Q: What is the target, and where does the binder sit on it?

A: It is a bacterial secondary thiamine-phosphate synthase enzyme. The binder, an antibody Fv, covers strands near both ends of the target chain and several neighbouring loops, a surface with many charged side chains.

Q: Here is the target sequence: METITVRTREHAQLIDITREIQNLLSKSNLSEGIVTIFVPHTTAGITINESADPSVMHDILAVLDRLVPWREPYYEHSEGNAASHVKASIMGSSVRVIVSDGGLKLGTWQGIFFCEFDGPRTRKVHVAFQSAVSG

And here is the starting Fv: VH: QVQLVQSGAEVKKPGASVKVSCKGSGYTFNDYLMHWVRQAPGQRLEWIGEIDPETGSTKYNQKFKGRVTLTVDISASTAYMELSSLRSEDTAVYYCARSDLEGSETLDIWGQGTLVTVSS VL: DVVMTQSPLSLPVTPGEPASISCRSSQSLEYGEGRYGLNWYLQKPGQSPQLLIYGASKRASGVPDRFSGSGSGTDFTLKISRVEAEDVGVYYCMQSLGGPWTFGQGTKVEIK

Predicted complex (target, then binder):
Amino acid sequence: METITVRTREHAQLIDITREIQNLLSKSNLSEGIVTIFVPHTTAGITINESADPSVMHDILAVLDRLVPWREPYYEHSEGNAASHVKASIMGSSVRVIVSDGGLKLGTWQGIFFCEFDGPRTRKVHVAFQSAVSG
Amino acid sequence: QVQLVQSGAEVKKPGASVKVSCKGSGYTFNDYLMHWVRQAPGQRLEWIGEIDPETGSTKYNQKFKGRVTLTVDISASTAYMELSSLRSEDTAVYYCARSDLEGSETLDIWGQGTLVTVSS
Amino acid sequence: DVVMTQSPLSLPVTPGEPASISCRSSQSLEYGEGRYGLNWYLQKPGQSPQLLIYGASKRASGVPDRFSGSGSGTDFTLKISRVEAEDVGVYYCMQSLGGPWTFGQGTKVEIK
Repeated sequence: METITVRTREHAQLIDITREIQNLLSKSNLSEGIVTIFVPHTTAGITINESADPSVMHDILAVLDRLVPWREPYYEHSEGNAASHVKASIMGSSVRVIVSDGGLKLGTWQGIFFCEFDGPRTRKVHVAFQSAVSG
Repeated sequence: QVQLVQSGAEVKKPGASVKVSCKGSGYTFNDYLMHWVRQAPGQRLEWIGEIDPETGSTKYNQKFKGRVTLTVDISASTAYMELSSLRSEDTAVYYCARSDLEGSETLDIWGQGTLVTVSS
Repeated sequence: DVVMTQSPLSLPVTPGEPASISCRSSQSLEYGEGRYGLNWYLQKPGQSPQLLIYGASKRASGVPDRFSGSGSGTDFTLKISRVEAEDVGVYYCMQSLGGPWTFGQGTKVEIK
């Protein structure tokens, strides 16, 4: 298992970490298999989405803010960041990417995005590689 | 009992380097960032930088970048701060302090401090 | 860098009376509505700093309820409702939101 430090600079932020994952994959010498990327935080998540046009990331954050307002009278979480926990739950805490020929089998426009919902913070991402089993 | 224990006082000449250690006990060392803060005599506290013990990733106050190096020895649960090209104004008490990754970005446990004196 | 400014810098007090310390930042410390990257520390004579207040208003574990924090945006206050002899020392505010973390000048609280 490998770990990456991600330093976020805004309250809500989607950060492309594809390059960091590819660097770890290259060092692992894995040619065929799966990489699992896991976010061990309750107020951050991970997703795979378009890396080519930053307006996609903007729109994702804007829609999530409309769906999950920062304040609601029924929130009971004493830290005041209930919205961050909900957004993290919606986004999910892990993704899996197929590895083939030593590379991440992502579509042309896909990137792996760390999703900050309660920043700025120093965060961790766990990366686990699993070889394909022959037969 | 959570505890940070630092190495002893140092006396150095200008231009030398100093390496201060900070040993953590009573907690999972890799679950917390380690910060370094200094206090010159009669002066305010000054943040030097931080290190993630699990990854070795660092962040430095730009005032010290190029002269400070933060490292860890995970097996010894010990963090180190090395400050090079020492000047008389680097005379201070140097503290290590931890913060968690899910908390409120607080320095909840501090070491006892290490006096570094730089004199000719 | 975010500049943190405390007042007063020296605060002589009579035991049993209240004390109030102001901290101002050069930019807003708000992150997420109603949350602040502002902490208070006490450094007693001859000791390392200890955390008193985090998130502008939340008491750290073991801190007596005579300590309270308030404020928003760029203006923050630490109050001691009844000063006791063990409260002497230098109080620092700190911001943890932007750039390098920065501290105020300190406020020396002493018994007069």

How should I read the comparisons?

A: Every structure and outcome here comes from computational prediction of the interface, with nothing measured. Each round compares one mutation with the parent sequence, meaning the best design so far. Binder residues are marked VH or VL, and numbering is sequential along each chain.

Q: What is the expected effect on binding of proline in place of VH Gly103?

A: It is expected to diminish binding. This CDR-H3 glycine hydrogen-bonds through its backbone to target Arg121, and with proline the Fv cannot be placed reliably. Proline restricts the backbone and lacks an amide hydrogen, so it may disturb the geometry behind that bond. Glycine stays.

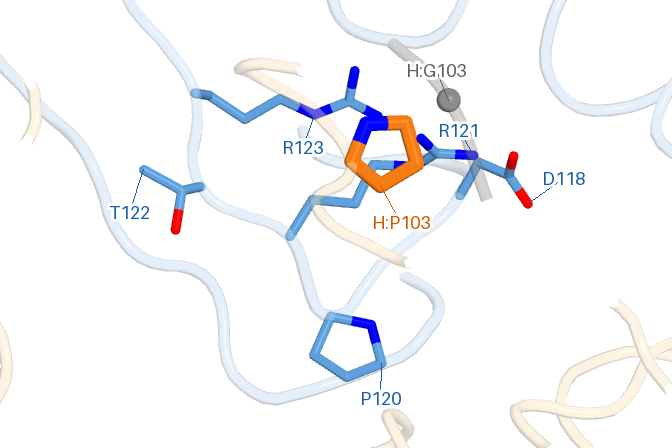
Proline (orange) in place of VH Gly103 (gray), overlaid on the parent pose, with target residues including Pro120, Arg121 and Thr122 in blue. Throughout, dashed lines are the polar contacts of just the one model drawn; some don't hold up in repeat predictions, and the text doesn't count them.

Q: Is aspartate in place of VH Glu102 an upgrade?

A: No, it is a predicted downgrade. The CDR-H3 glutamate rests against target His41 and hydrogen-bonds to it, while its backbone bonds to target Arg121. The variant has no dependable pose. Aspartate keeps the charge but is one carbon shorter, which suggests that reach matters. Glutamate is retained.

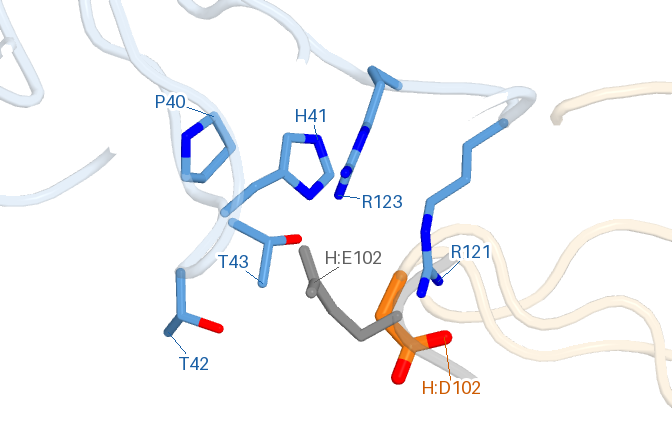
Aspartate in place of VH Glu102, overlaid on the parent pose near target His41, Thr42 and Arg121.

Q: Would glutamate in place of VH Ser57 be preferred for engaging the target?

A: No, the parent sequence is predicted to bind better and is kept. This CDR-H2 serine lies against target Thr5 and hydrogen-bonds to target Arg7 through both backbone and side chain. Glutamate leaves the binding arrangement uncertain. A small neutral group may fit here better than an acid, despite the nearby positive charge.

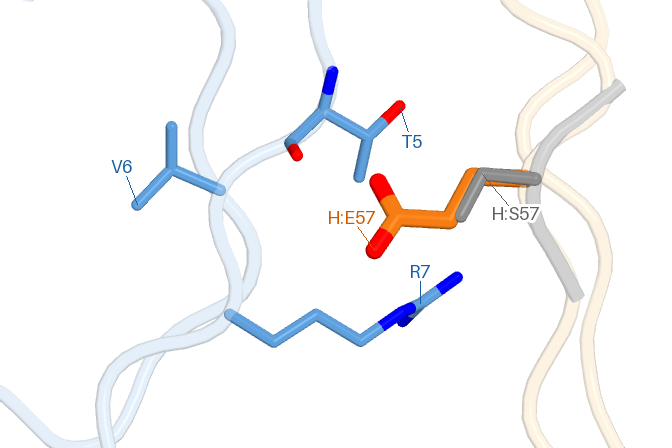
Glutamate in place of VH Ser57, overlaid on the parent pose beside target Thr5, Val6 and Arg7.

Q: If the parent sequence acquires tyrosine in place of VH Glu105, which way does binding move?

A: Downward, the prediction says, so the mutation is dropped. This CDR-H3 glutamate only grazes target Pro120, Arg121 and Thr122. A bulky ring might be hard to accommodate, but the variant yields no trustworthy pose to show the cause.

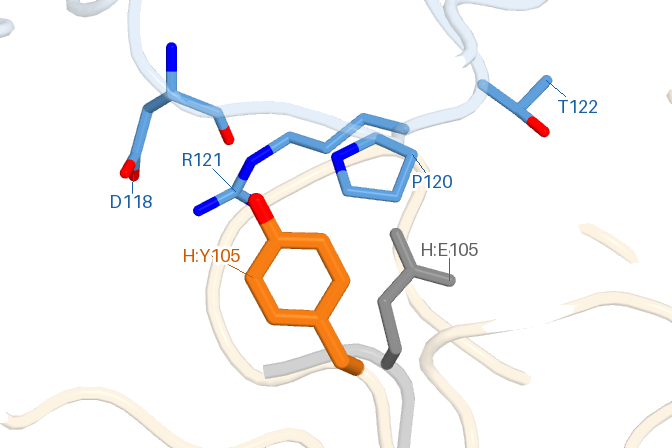
Tyrosine in place of VH Glu105, overlaid on the parent pose near target Pro120, Arg121 and Thr122.

Q: Does aspartate in place of VL Gly99 make this a better binder?

A: Yes, a far better one by prediction. Neither residue at this CDR-L3 position makes a consistent contact with the target, so direct contacts do not explain the gain. Replacing a flexible glycine could favor a useful loop shape, though that is conjecture. This variant becomes the parent sequence.

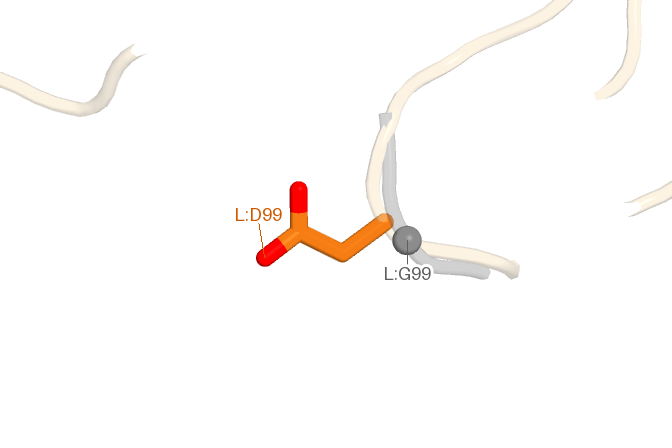
Aspartate in place of VL Gly99, with no target residue close enough to draw.

Q: What effect should serine in place of VH Glu102 have?

A: It is expected to diminish binding greatly. In the parent sequence, glutamate still touches and hydrogen-bonds to target His41, whereas the serine variant finds no convincing placement. Serine is probably too short to do the same job, as with aspartate. Glutamate stays.

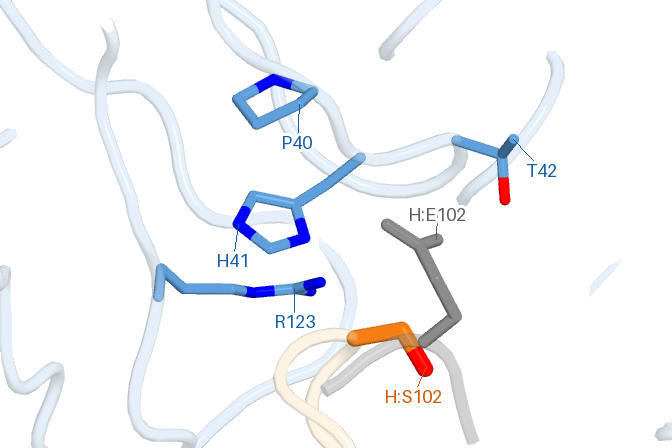
Serine in place of VH Glu102, overlaid on the parent pose near target Pro40, His41, Thr42 and Arg123.

Q: Is aspartate in place of VH Ser57 an upgrade over the parent sequence?

A: No, it is a computed downgrade. Aspartate keeps the contact with target Thr5 and forms a salt bridge with target Arg7, but serine's hydrogen bonds to that arginine are lost. Since both acids fare worse, serine's bonding geometry seems more valuable than an opposite charge. Serine remains.

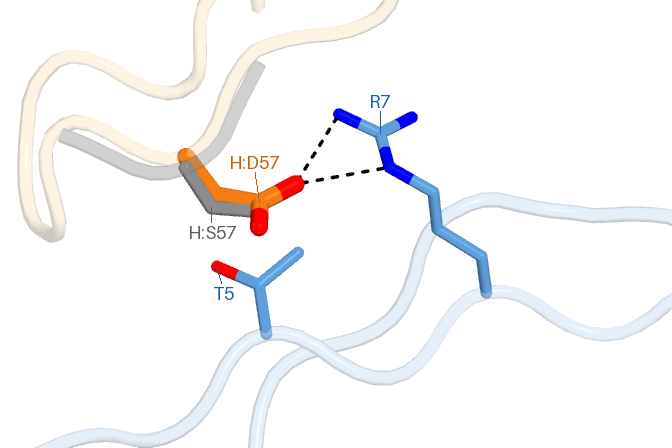
Aspartate in place of VH Ser57, beside target Thr5 and Arg7.

Q: Would phenylalanine in place of VL Tyr54 be preferred?

A: No, the two are predicted to bind about equally. Removing the hydroxyl from this framework residue removes its hydrogen bond to target Glu79. Elsewhere, the backbone of VL Tyr31 loses its bond to target His11. These bonds may add little net benefit, perhaps because water can replace them. The parent sequence is unchanged.

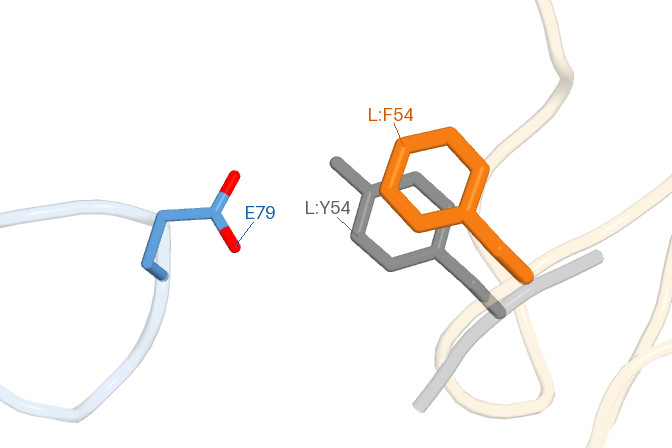
Phenylalanine in place of VL Tyr54, near target Glu79.

Q: With tyrosine in place of VH Leu101, which direction would binding move?

A: Probably nowhere, as the prediction stays about flat. Either side chain at this CDR-H3 position leans on target Lys124, whose long hydrocarbon stem can pack against a leucine or a ring. VH Glu102 gains a salt bridge with target Arg123, while VL Tyr31 loses its backbone bond to target His11. The changes may offset each other, and leucine is kept.

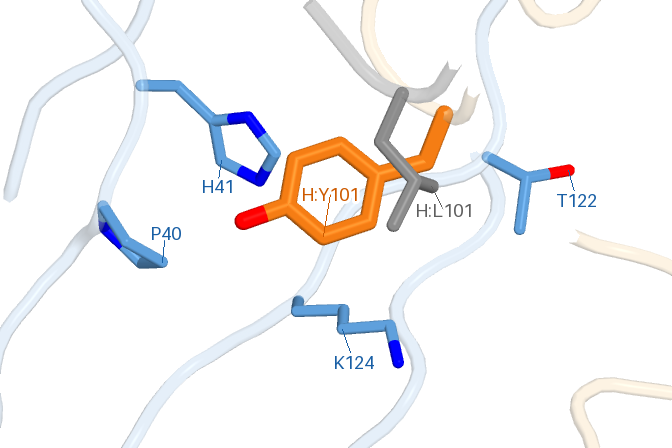
Tyrosine in place of VH Leu101, with target Pro40, His41, Thr122 and Lys124.

Q: Does tyrosine in place of VH Asp31 make a better binder?

A: No, modelled binding is much the same. Neither residue at this CDR-H1 position holds a steady contact with the target, which may be why such a change in size and charge is tolerated. Nothing carries forward from this round.

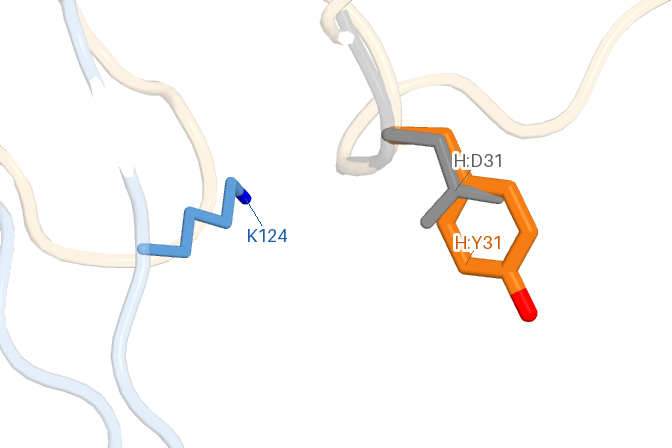
Tyrosine in place of VH Asp31, with target Lys124.

Q: What is expected from glutamine in place of VL Tyr31?

A: It is expected to enhance binding. The CDR-L1 tyrosine lies against target Gly119 and Pro120, and its backbone bonds to target His11. Glutamine gives up the proline contact, keeps the others and adds hydrogen bonds to the backbone of target Asp118 and Gly119. Nearby, VL Glu33 gains packing against target Arg71. A flexible amide seems to suit this stretch of target backbone better than an aromatic ring. Glutamine joins VL Asp99 in the parent sequence.

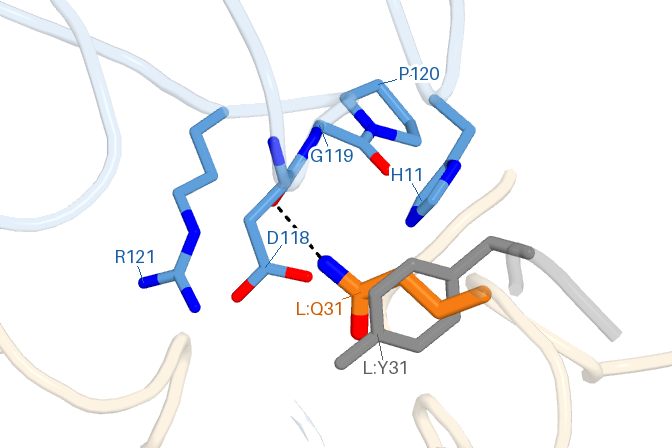
Glutamine in place of VL Tyr31, with target His11, Asp118, Gly119 and Pro120.

Q: On this new parent sequence, is serine in place of VH Glu102 an upgrade?

A: No, it is a predicted downgrade here too. Serine's backbone hydrogen-bonds to target Arg121, but the packing and hydrogen bond with target His41 are gone. That supports the idea that glutamate's length is needed to reach the histidine, and glutamate stays.

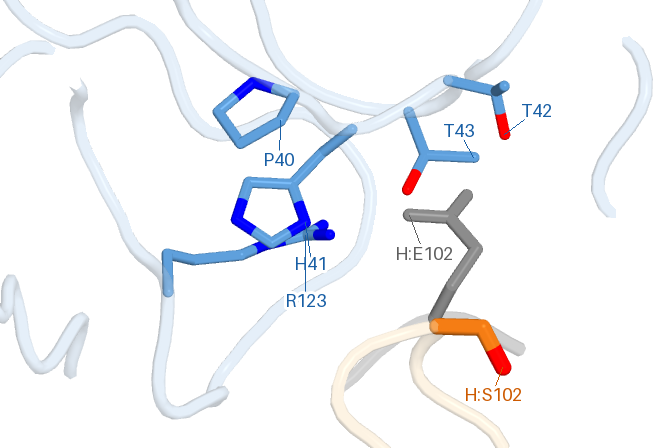
Serine in place of VH Glu102, near target His41, Thr42 and Arg123.

Q: Would threonine in place of VH Asn30 be preferred?

A: No, neither has a clear predicted advantage. This CDR-H1 position bonds to target Lys124 through its backbone, which threonine also does, so the side chain plausibly matters little. VH Glu54 gains packing against the same lysine without evident benefit. Asparagine is retained.

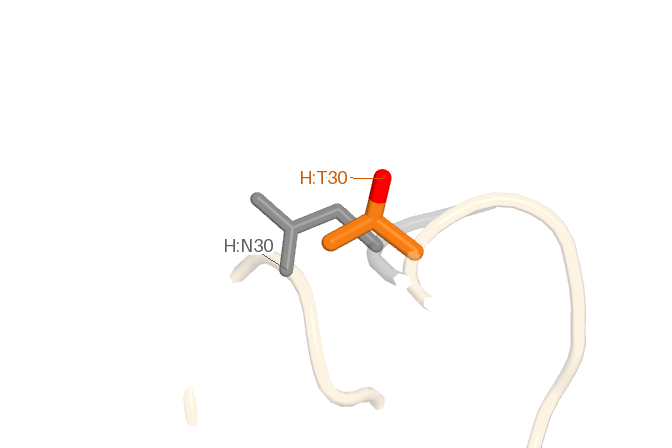
Threonine in place of VH Asn30, with no target residue near enough to draw.

Q: Where would binding go with proline in place of VL Glu33?

A: It is predicted to stay roughly level. Proline at this CDR-L1 position preserves the packing and backbone hydrogen bond with target Trp70, but loses the salt bridge and packing with target Arg71. The arginine contacts may be dispensable, or proline's rigidity may compensate for them. The parent sequence keeps glutamate.

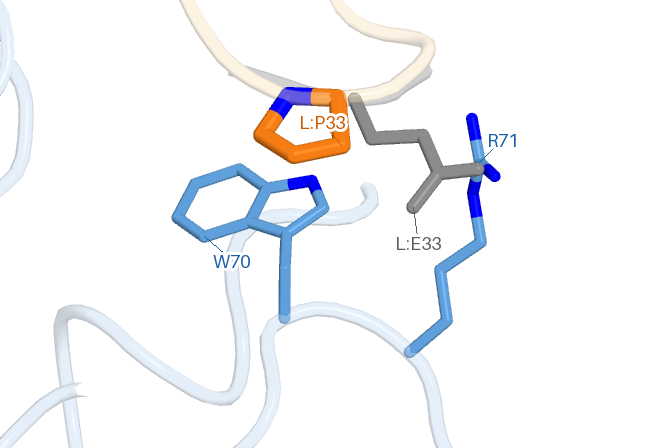
Proline in place of VL Glu33, beside target Trp70 and Arg71.

Q: Does proline in place of VH Glu105 make this a better binder?

A: Yes, it is predicted to. In the current parent sequence, glutamate rests against target Arg121, which proline only brushes, so the contacts do not account for the improvement. Proline may steady CDR-H3 in a suitable shape. Removing the charge is unlikely to be the whole reason, since tyrosine does that too and fares worse, albeit in an earlier parent sequence. Proline is carried forward.

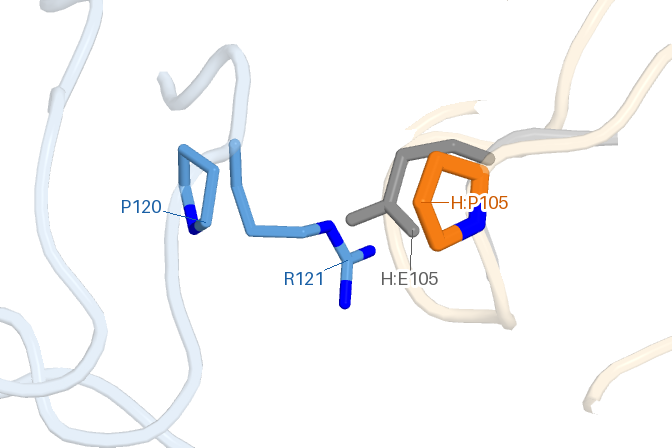
Proline in place of VH Glu105, near target Pro120 and Arg121.

Q: Which design ranks highest overall?

A: The one with aspartate in place of VL Gly99, glutamine in place of VL Tyr31 and proline in place of VH Glu105. It is predicted to bind far better than the starting Fv, with moderate confidence in the modelled interface.

Its sequence is: VH: QVQLVQSGAEVKKPGASVKVSCKGSGYTFNDYLMHWVRQAPGQRLEWIGEIDPETGSTKYNQKFKGRVTLTVDISASTAYMELSSLRSEDTAVYYCARSDLEGSPTLDIWGQGTLVTVSS VL: DVVMTQSPLSLPVTPGEPASISCRSSQSLEQGEGRYGLNWYLQKPGQSPQLLIYGASKRASGVPDRFSGSGSGTDFTLKISRVEAEDVGVYYCMQSLGDPWTFGQGTKVEIK

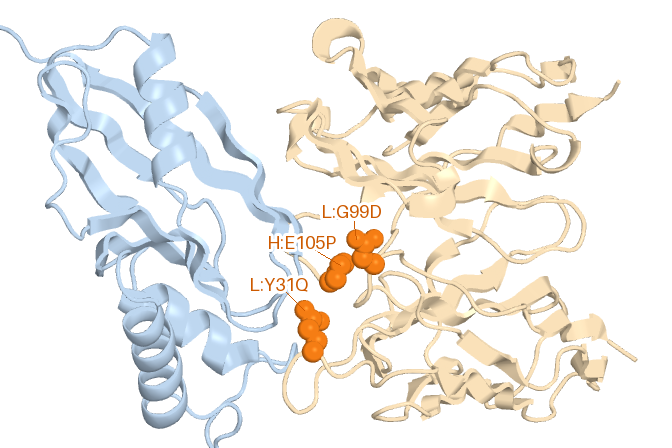
The whole final complex, with the target pale blue, the binder pale orange and the side chains that differ from the start as orange spheres.

Q: What does this target want from a binder?

A: The predictions favor a polar, largely acidic surface facing the target's strands. VH Glu50 pairs with target Arg7, VH Asp52 and Glu54 pair with target Lys124, and the small hydroxyl side chains of VH Thr55 and Ser57 bond to target Thr5 and Arg7, respectively. In CDR-H3, they favor the reach of VH Glu102 toward target His41 and the backbone of VH Gly103 beside target Arg121. In CDR-L1, they favor the amide of VL Gln31 against the backbone of target Asp118 and Gly119, with VL Glu33 and Arg35 lying against target Trp70.

VL Asp99 and VH Pro105 are favored despite little or no direct contact, possibly through loop shape. The mutations tried at VH positions 30, 31 and 101 and VL positions 33 and 54 make little predicted difference. The predictions argue against shortening VH Glu102, or placing an acid at VH position 57, proline at VH position 103 or tyrosine at VH position 105.